Side-chain replacements in a minibinder for ribosome biogenesis GTPase A

The target was ribosome biogenesis GTPase A from Eubacteriaceae.

Target sequence: MNIQWYPGHMAKATRLIKEDLKNVDVIIKLLDARAVIRSENKDFNKIINQKKSIKVFNKTDLADDNKTAEWIKYFKDNNEDVFFVDALNKKGLNDVVNYLNDIKVNFRANREVRAMVVGIPNVGKSMFINAITRKSNARTGNKPGVTLSKQWIKVKGEFYLLDTPGVLPPKFDNIEDGVCLASIGSVKETILDREELALKLIEFLIDKYPNDLINRYKLDSVDKLPLEVYEDIGRKRGFLLKGGEIDYLRTAVTVLDEFKNGNIGKISFDGVNDL

Starting binder sequence: SEEEYLDKIEELLVILSMNAPLYKLLAKFYEALERGDYEKASFYKMQIAFGLNMLRNMAKELSEKGYEELVEIANKVIEQTKKLLASLKRRAAR

The predicted pose of the binder on its target:
């Protein structure tokens, strides 16, 4: 049963994006390369089902290179229009630009292609737009009490990109997908049980990336219960309360932050085998 | 100013629309705890947290528009939900 958990927010996001889509030829779905499956809001597909779309997986610098190579082969074998980029370091962007420059021939349009970026929080939408459209000086900022009209930015004289991305709410149907979205930073809410989230992330890392976990925290072993590994991390980092007990909250915050920033390693939540 | 007034009403309606889904999730969370289904309880708690994060993001946008009365309302929904979540967790622990 696909219940829309927060229909007011989804309805607002849908309305705002539909207004922008009236003049959009191509939708750029910006996603996280660490979560190729899980970073997409699939309910959005109903809104755009007749528009051409491409997928751009950002943050390849934080993703498992082997998993990313497998994904690249998979999408190529299935003839899907996807791109893997690192917008922060400006890698892979030329392929996207060249694709958008060439696409006007295929649309039989008498005008330049107009593109719009959409995605869930914290996939780097503004960074991506700025990297493609000639840096930060291309954006008009929003200031308190001032509303600026959205503007089309002409890229290399060939296509237009809307200066404001469409923001999609994150959605998940099970705890594992929720852990993934929270761990890559789509949620910054302090009401999250960060200790429970960290424990589930550690459980994933024990199973899929044990050596990265060992190396980061100088652990002797991860062949034990996830809670025992959690406590070992706390001891190794000296996160102790009065009386020598583990500071579970401080340990959790540290693990979650270091994962999000790539300090534990280049880690991906999904691979082609998870299809 | 009429456009601003209508925008404020629409934003208020979005904020208030959160109450029914959040209370439904709170009830499901408590029922899961009572039957010992801790995996489902964690799932519902995470759904609540994502909703509250959406409200915080909305409150930030409303503050940028200067709609401080709506920011206050959004923050009240957040705090009341957090208090209920903590209370239900204590009741289930007895």
């Amino acid at each position: 049963m696909n219940i829309q958990w927060y229909p007011g927010h989804m309805a607002k996001a849908t309305r705002l994006i539909k207004e922008d889509l009236k003049n959009v030829d191509v939708i750029i779905k910006l996603l996280d390369a660490r979560a190729v499956i899980r970073s997409e809001n699939k309910d959005f597909n109903k809104i755009i089902n007749q528009k051409k779309s491409i997928k751009v997986f950002n943050k390849t610098d934080l993703a498992d290179d082997n998993k990313t190579a497998e994904w690249i082969k998979y999408f190529k074998d299935n003839n899907e229009d996807v791109f893997f980029v690192d917008a922060l370091n400006k890698k892979g962007l030329n392929d996207v630009v060249n694709y958008l420059n060439d696409i006007k021939v295929n649309f039989r349009a008498n005008r330049e292609v107009r593109a719009m970026v959409v995605g869930i929080p914290n996939v780097g939408k503004s960074m991506f737009i700025n990297a493609i459209t000639r840096k930060s000086n291309a954006r008009t900022g929003n200031k308190p009490g001032v509303t600026l009209s959205k503007q089309w930015i002409k890229v290399k004289g060939e296509f237009y990109l809307l200066d404001t991305p469409g923001v999609l709410p994150p959605k998940f149907d099970n705890i594992e997908d929720g852990v993934c979205l929270a761990s890559i930073g789509s949620v910054k809410e302090t009401i999250l049980d960060r200790e429970e989230l960290a424990l589930k992330l550690i459980e994933f890392l024990i199973d899929k990336y044990p050596n990265d976990l060992i190396n980061r925290y100088k652990l002797d072993s991860v062949d034990k219960l996830p809670l025992e590994v959690y406590e070992d991390i706390g001891r190794k980092r000296g996160f102790l309360l009065k009386g020598g007990e583990i500071d579970y909250l401080r340990t959790a915050v540290t693990v979650l932050d270091e994962f999000k920033n790539g300090n534990i390693g280049k880690i991906s939540f999904d691979g082609v085998n998870d299809l | 100013s009429e456009e601003e007034y209508l925008d404020k009403i629409e934003e208020l309606l979005v904020i208030l629309s959160m109450n029914a889904p959040l209370y439904k999730l709170l009830a499901k969370f408590y029922e899961a705890l009572e039957r010992g289904d801790y995996e489902k309880a964690s799932f519902y708690k995470m759904q609540i947290a994502f909703g509250l994060n959406m409200l915080r993001n909305m409150a930030k946008e409303l503050s940028e528009k200067g709609y401080e009365e709506l920011v206050e309302i959004a923050n009240k929904v957040i705090e009341q939900t957090k208090k209920l979540l903590a209370s239900l967790k204590r009741r289930a622990a007895r």

All structures and binding outcomes here came from computational prediction, and none was measured experimentally.

The first design was p.Ser17Glu, in the binder's first helix, where serine only grazed target Gly8. Predicted binding was reduced. Glutamate lay more fully against Gly8 but found no charged partner, and binder Val14 lost contact with target His9. The added contact may not have repaid the cost of confining a charge. The starting binder remained the parent sequence.

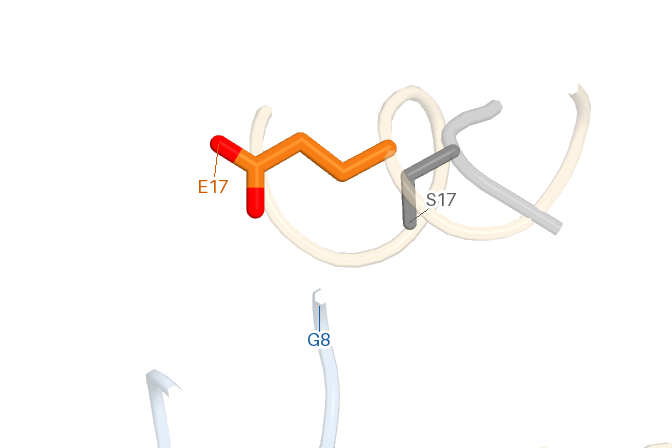
Position 17 in p.Ser17Glu beside target Gly8, with the old side chain gray, the new one orange and the target blue. Dashes in these pictures mark polar contacts in a single prediction; the text counts only contacts that most of the models share.

The replacement p.Gln47Arg fell in the second helix. Glutamine had touched target Trp5 and Phe172 and hydrogen-bonded to the Phe172 backbone, while its own backbone bonded to target Tyr6. Predicted binding was improved. Arginine kept the Trp5 and Tyr6 interactions and traded Phe172 for hydrogen bonds to the backbone of target Ile3 and Gln4. Its length and multiple donors probably suited this loop's exposed carbonyls. This design became the parent sequence.

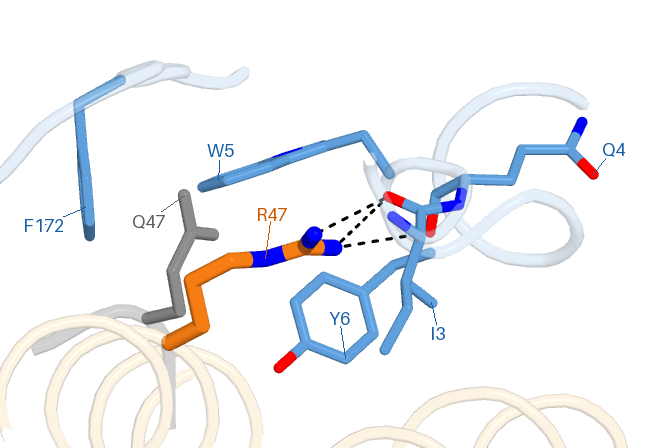
The p.Gln47Arg site with target Ile3, Gln4, Trp5, Tyr6 and Phe172.

Next came p.Glu11Phe + p.Lys45Tyr + p.Phe50Tyr. Binder Glu11 had formed a salt bridge with target Lys12, Lys45 had brushed target Asp193, and Phe50 had sat among target Trp5, Tyr6, Pro170, Phe172, Val187 and Ile191. The combination was predicted to diminish binding sharply, and it gave no reliable complex. Losing the salt bridge or pushing a hydroxyl into a nonpolar pocket could each have contributed. The parent sequence was kept.

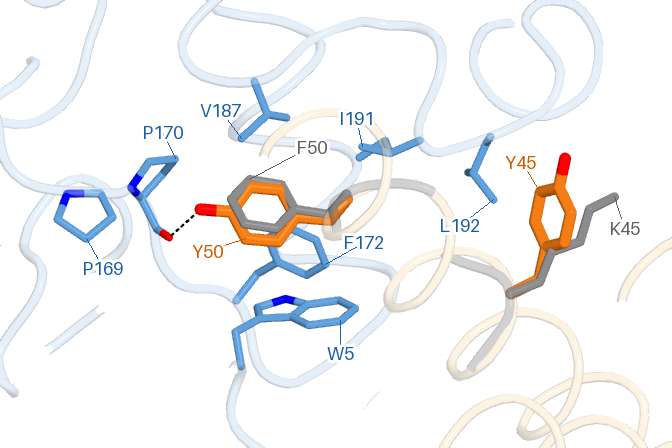
The p.Phe50Tyr and p.Lys45Tyr sites with target Trp5, Pro170, Phe172, Val187 and Ile191.

In p.Glu10Asp + p.Glu11Trp + p.Leu25Asn, the original glutamates had paired with target Arg15 and Lys12, respectively, and the leucine had rested on target Ile3 and Tyr6. Predicted binding was greatly reduced, with the binder's placement uncertain. Shortening one acid, removing the other and making a hydrophobic contact polar were all plausible costs. None was carried forward.

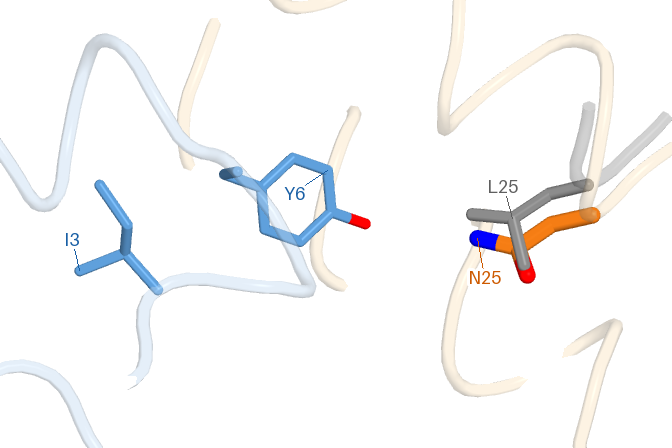
The p.Leu25Asn site with target Ile3 and Tyr6.

The design p.Met54Ile changed a second-helix residue that lay against target Tyr6 and His9. Predicted binding fell steeply. Isoleucine still touched both, but binder Met46 and Phe50 lost contact with target Ile191, and Arg47 lost its bond to the target Ile3 backbone. A rigid, β-branched side chain may have seated the helix less well than flexible methionine, which was retained.

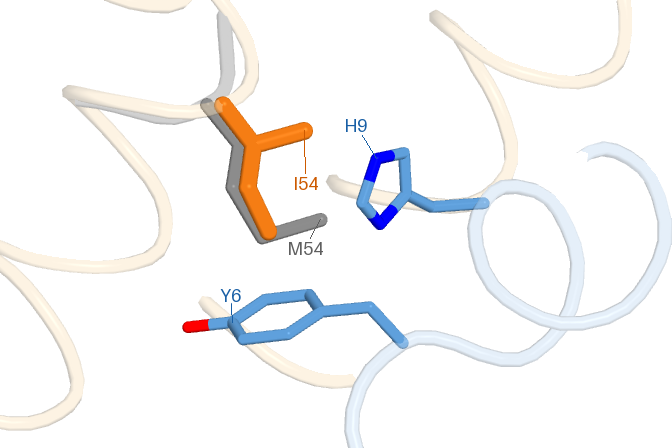
The p.Met54Ile site with target Tyr6 and His9.

The following design was p.Glu10Ala + p.Met46Leu + p.Ala49Ser. Binder Glu10 had paired with target Arg15, Met46 had reached target Phe172, Ile175, Gly178, Ile191 and Leu192, and Ala49 had touched Ile191. Predicted binding was much reduced, and no dependable arrangement emerged. The missing salt bridge and a polar serine facing a hydrophobic surface were possible causes, though the three effects could not be separated. The parent sequence stood.

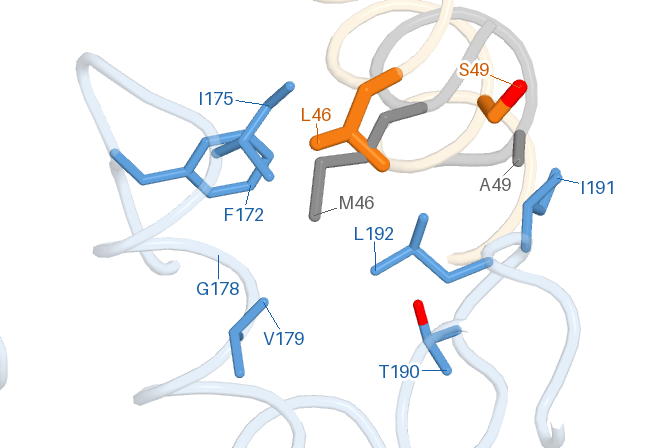
The p.Met46Leu and p.Ala49Ser sites with target Phe172, Ile175, Ile191 and Leu192.

With p.Lys24Glu + p.Arg47Phe + p.Asn53Gln, the binder exchanged a lysine touching target Ile3, the arginine bonded to the backbone of target Ile3 and Gln4, and an asparagine that met target Lys188 and hydrogen-bonded to Thr190. A large reduction in binding was predicted, and the complex could not be modelled with confidence. Phenylalanine could not supply arginine's side-chain hydrogen bonds, a likely but unisolated cause. The design was dropped.

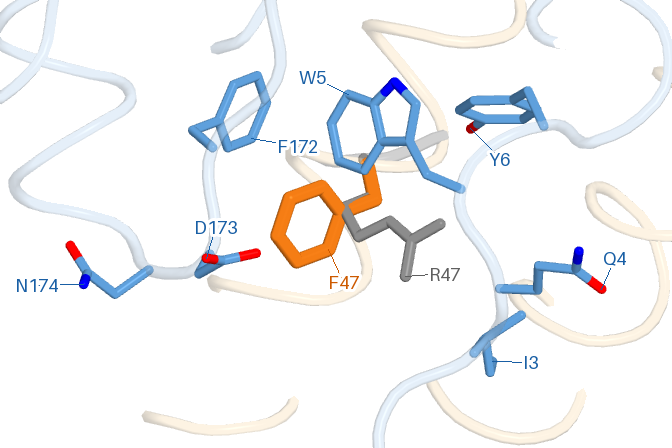
The p.Arg47Phe variant laid onto the earlier design's pose, with target Ile3, Gln4, Trp5, Tyr6 and Phe172.

The design p.Leu22Tyr + p.Lys28Arg + p.Glu39Asp altered residues touching target Tyr6, Ile3 and Ile175, respectively. Binder Glu39 had also been near the like-charged target Glu176. The set was predicted to diminish binding greatly and yielded no trustworthy placement. Tyrosine may have crowded Tyr6, but there were no new contacts to check this against. The parent sequence stayed.

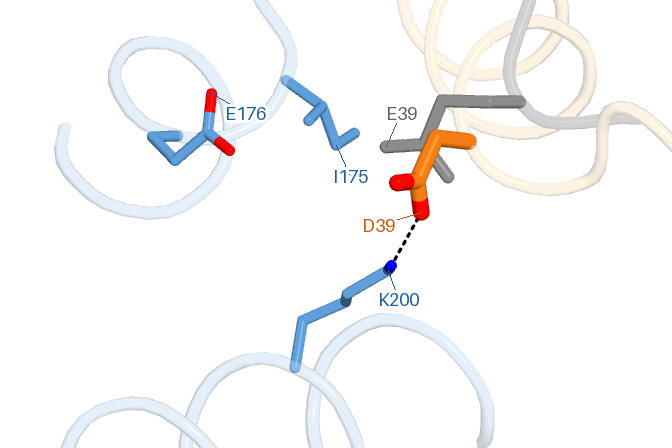
The p.Glu39Asp site with target Ile175, Glu176 and Lys200.

In p.Pro21Glu + p.Met46Leu, the first-helix proline had touched target Tyr6, and the methionine had spanned the hydrophobic surface from target Phe172 to Leu192. The pair was predicted to boost binding. Binder Glu21 touched target Tyr6 and Pro7, while Leu46 kept target Phe172, Ile175 and Gly178 and exchanged Ile191 and Leu192 for Val179. Binder Glu39 gained a salt bridge to target Lys200. Removing proline may have steadied the helix, and leucine may have fitted compactly, but neither was tested alone. Leucine at 46 was evidently tolerable, despite the earlier triple design. Both replacements entered the parent sequence.

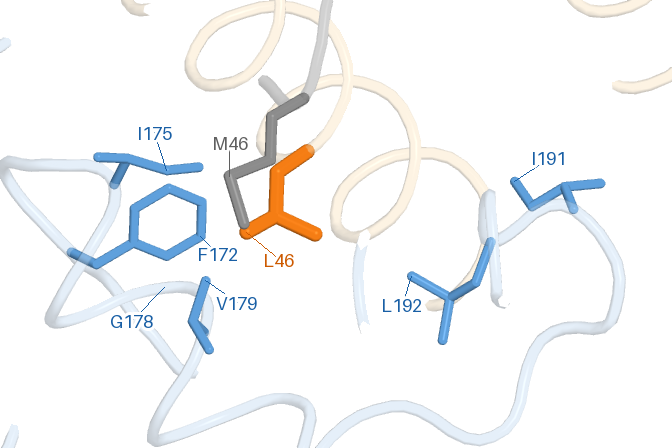
The p.Met46Leu site with target Phe172, Ile175, Gly178, Val179, Ile191 and Leu192.

Then came p.Arg47Val + p.Phe50Ile + p.Lys82Met. Binder Arg47 had bonded to the target Gln4 backbone, Phe50 had filled a pocket of target Trp5, Pro170, Phe172, Leu181, Ala182 and Val187, and third-helix Lys82 had skimmed target Ile191. Predicted binding was reduced. Valine lost the Gln4 bond, isoleucine fell short of Leu181 and Ala182, and methionine made no lasting contact. The smaller side chains at 47 and 50 probably lacked the necessary reach, and the design was set aside.

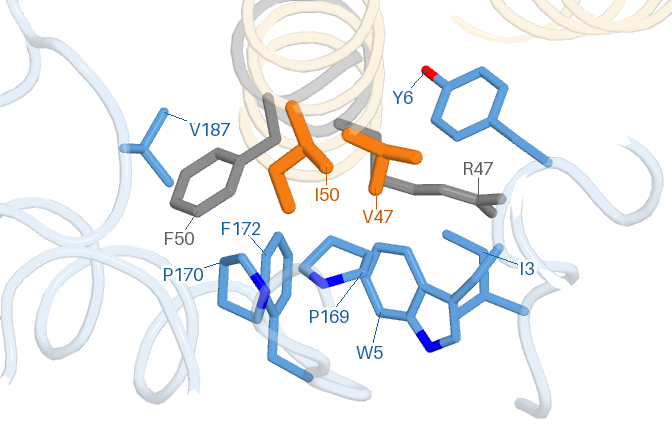
The p.Phe50Ile and p.Arg47Val sites with target Trp5, Tyr6, Pro170, Phe172 and Val187.

Before p.Val14Ile + p.Ser17Glu + p.Asn53Gln, the valine had touched target His9 and Lys12, the serine had bonded to the target Gly8 backbone, and the asparagine had rested on target Val187. Predicted binding was essentially unchanged. The new residues kept those interactions and added, respectively, contact with target Gly8, contact with Pro7 and a hydrogen bond to the Lys188 backbone. Gains elsewhere may have offset a cost from Glu17, which had been unfavorable alone. The parent sequence was retained.

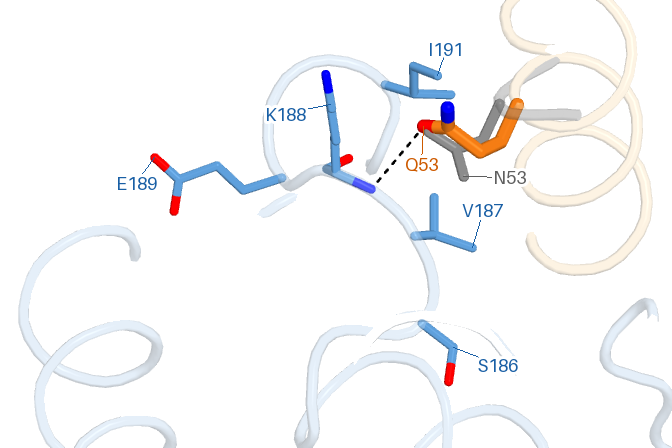
The p.Asn53Gln site with target Val187, Lys188 and Ile191.

The design p.Glu11Arg + p.Glu39Gln + p.Lys82Arg replaced the acids paired with target Lys12 and Lys200, along with the lysine near target Ile191. Predicted binding was strongly reduced. Binder Arg11 now faced Lys12 with a like charge, Gln39 lacked the Lys200 bridge, and Lys45 lost its bridges to target Asp193 and Glu196. Arg82 gained a salt bridge with target Glu189 and a hydrogen bond to Thr190, apparently too little to compensate. Nothing was carried forward.

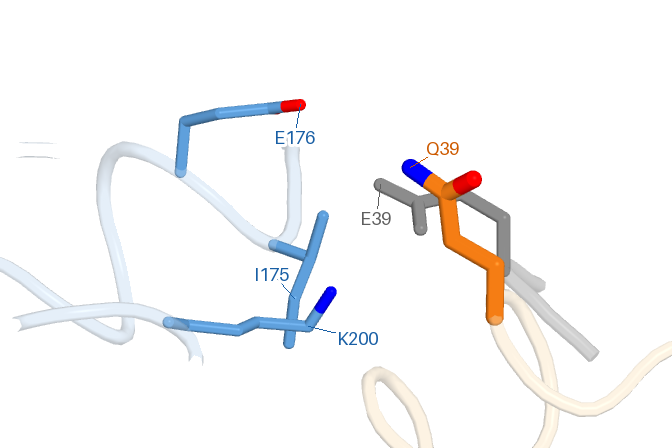
The p.Glu39Gln site with target Ile175, Glu176 and Lys200.

In p.Lys40Glu + p.Asn53Gln + p.Arg56Ala, all on the second helix, the lysine had made no persistent target contact, the asparagine had touched target Val187, and the arginine had only brushed target Ile191. Predicted binding was improved. Binder Gln53 touched target Val187, Lys188 and Ile191 and bonded to the Lys188 backbone, while Glu40 and Ala56 remained peripheral. Glutamine's extra length may have helped, but it had also appeared in designs that brought no gain, so the contacts did not fully explain the result. This became the parent sequence.

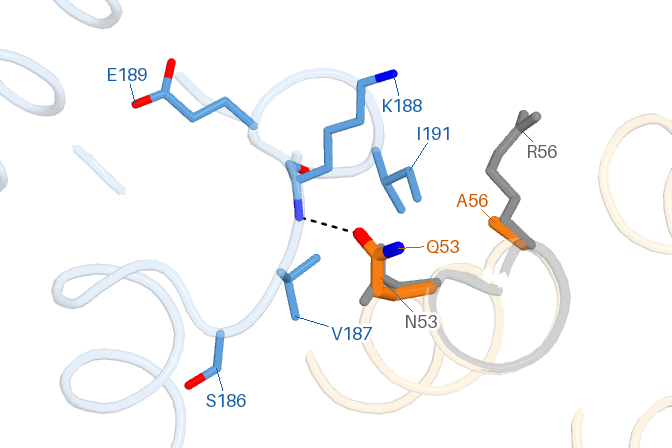
The p.Asn53Gln and p.Arg56Ala sites with target Val187, Lys188, Glu189 and Ile191.

The design p.Leu46Ile + p.Phe50Tyr changed the leucine lying against target Phe172, Ile175, Gly178 and Val179 and the phenylalanine in the adjoining pocket. It was predicted to diminish binding severely. Isoleucine swapped Gly178 and Val179 for target Ile191 and Leu192. Tyrosine bonded to the target Pro170 backbone but lost Leu181 and Ala182. Branching at 46 and a hydroxyl at 50 may both have disturbed the nonpolar fit. The parent sequence was kept.

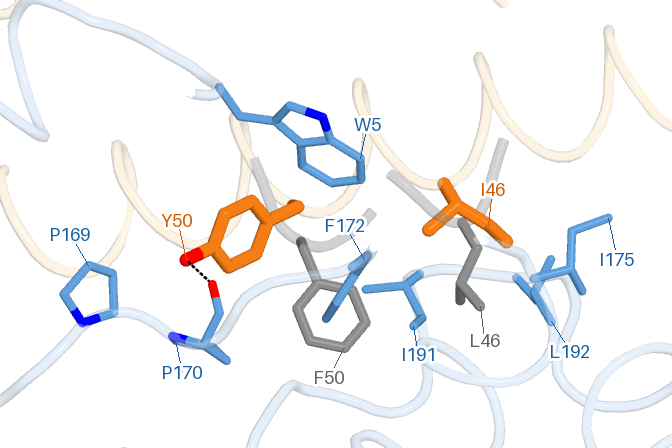
The p.Phe50Tyr and p.Leu46Ile sites with target Trp5, Pro170, Phe172, Ile175 and Ile191.

In p.Leu46Met + p.Ala49Ser + p.Met54Phe, the leucine had occupied the same site, the alanine had lightly touched target Val187, Ile191 and Leu192, and the methionine had met target Trp5, Tyr6 and His9. Predicted binding dropped substantially. Binder Met46 kept leucine's contacts and Ser49 remained marginal, but Phe54 left Trp5 and Tyr6, touching target His9 and Lys12 instead. The ring probably fitted poorly, although serine could also have contributed. The design was not adopted.

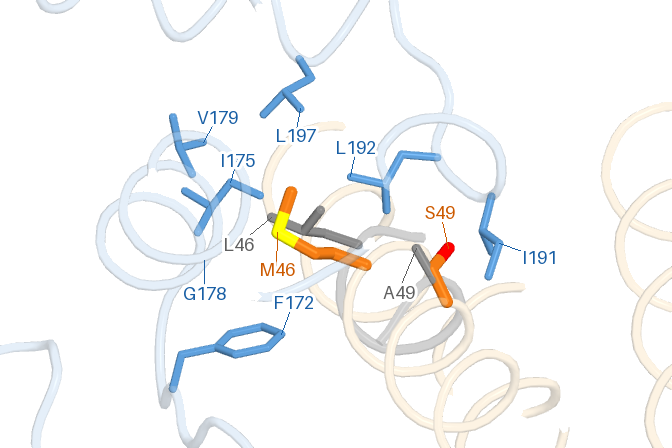
The p.Leu46Met and p.Ala49Ser sites with target Phe172, Ile175, Val179, Ile191 and Leu192.

The best design overall was p.Pro21Glu + p.Lys40Glu + p.Met46Leu + p.Gln47Arg + p.Asn53Gln + p.Arg56Ala. Its predicted binding was greatly improved over the start, and its interface was modelled with confidence.

Final binder sequence: SEEEYLDKIEELLVILSMNAELYKLLAKFYEALERGDYEEASFYKLRIAFGLQMLANMAKELSEKGYEELVEIANKVIEQTKKLLASLKRRAAR

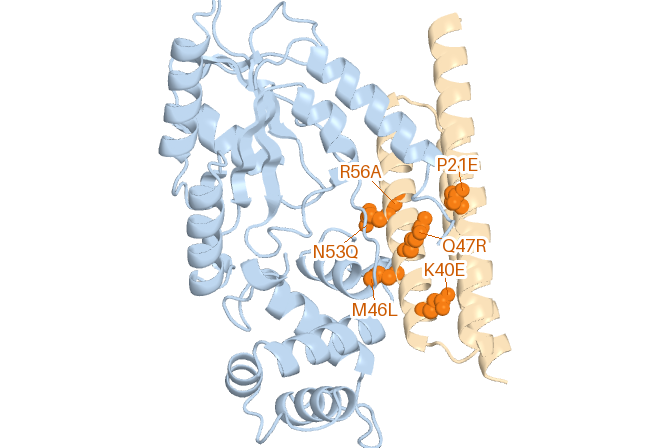
The final complex, with the target pale blue, the binder pale orange and side chains differing from the start as orange spheres.

The predictions favored a nonpolar core on the binder's second helix: phenylalanine at 50 reaching target Leu181 and Ala182, leucine at 46 against target Phe172, Ile175 and Val179, and flexible methionine at 54 beside target Tyr6 and His9. Around it they favored long hydrogen-bond donors aimed at target backbone, namely arginine at 47 for Ile3 and Gln4 and, less certainly, glutamine at 53 for Lys188. Glutamate in place of proline at 21 accompanied a gain. The best design also kept binder Glu10 and Glu11 opposite target Arg15 and Lys12, and binder Lys45 opposite target Asp193 and Glu196.

The predictions argued most directly against isoleucine at 54 and a lone glutamate replacement at 17. On the weaker evidence of combined replacements, they also disfavored changing the glutamates at 10, 11 or 39, adding hydroxyls at 49 or 50, and placing β-branched residues at 46, 47 or 50.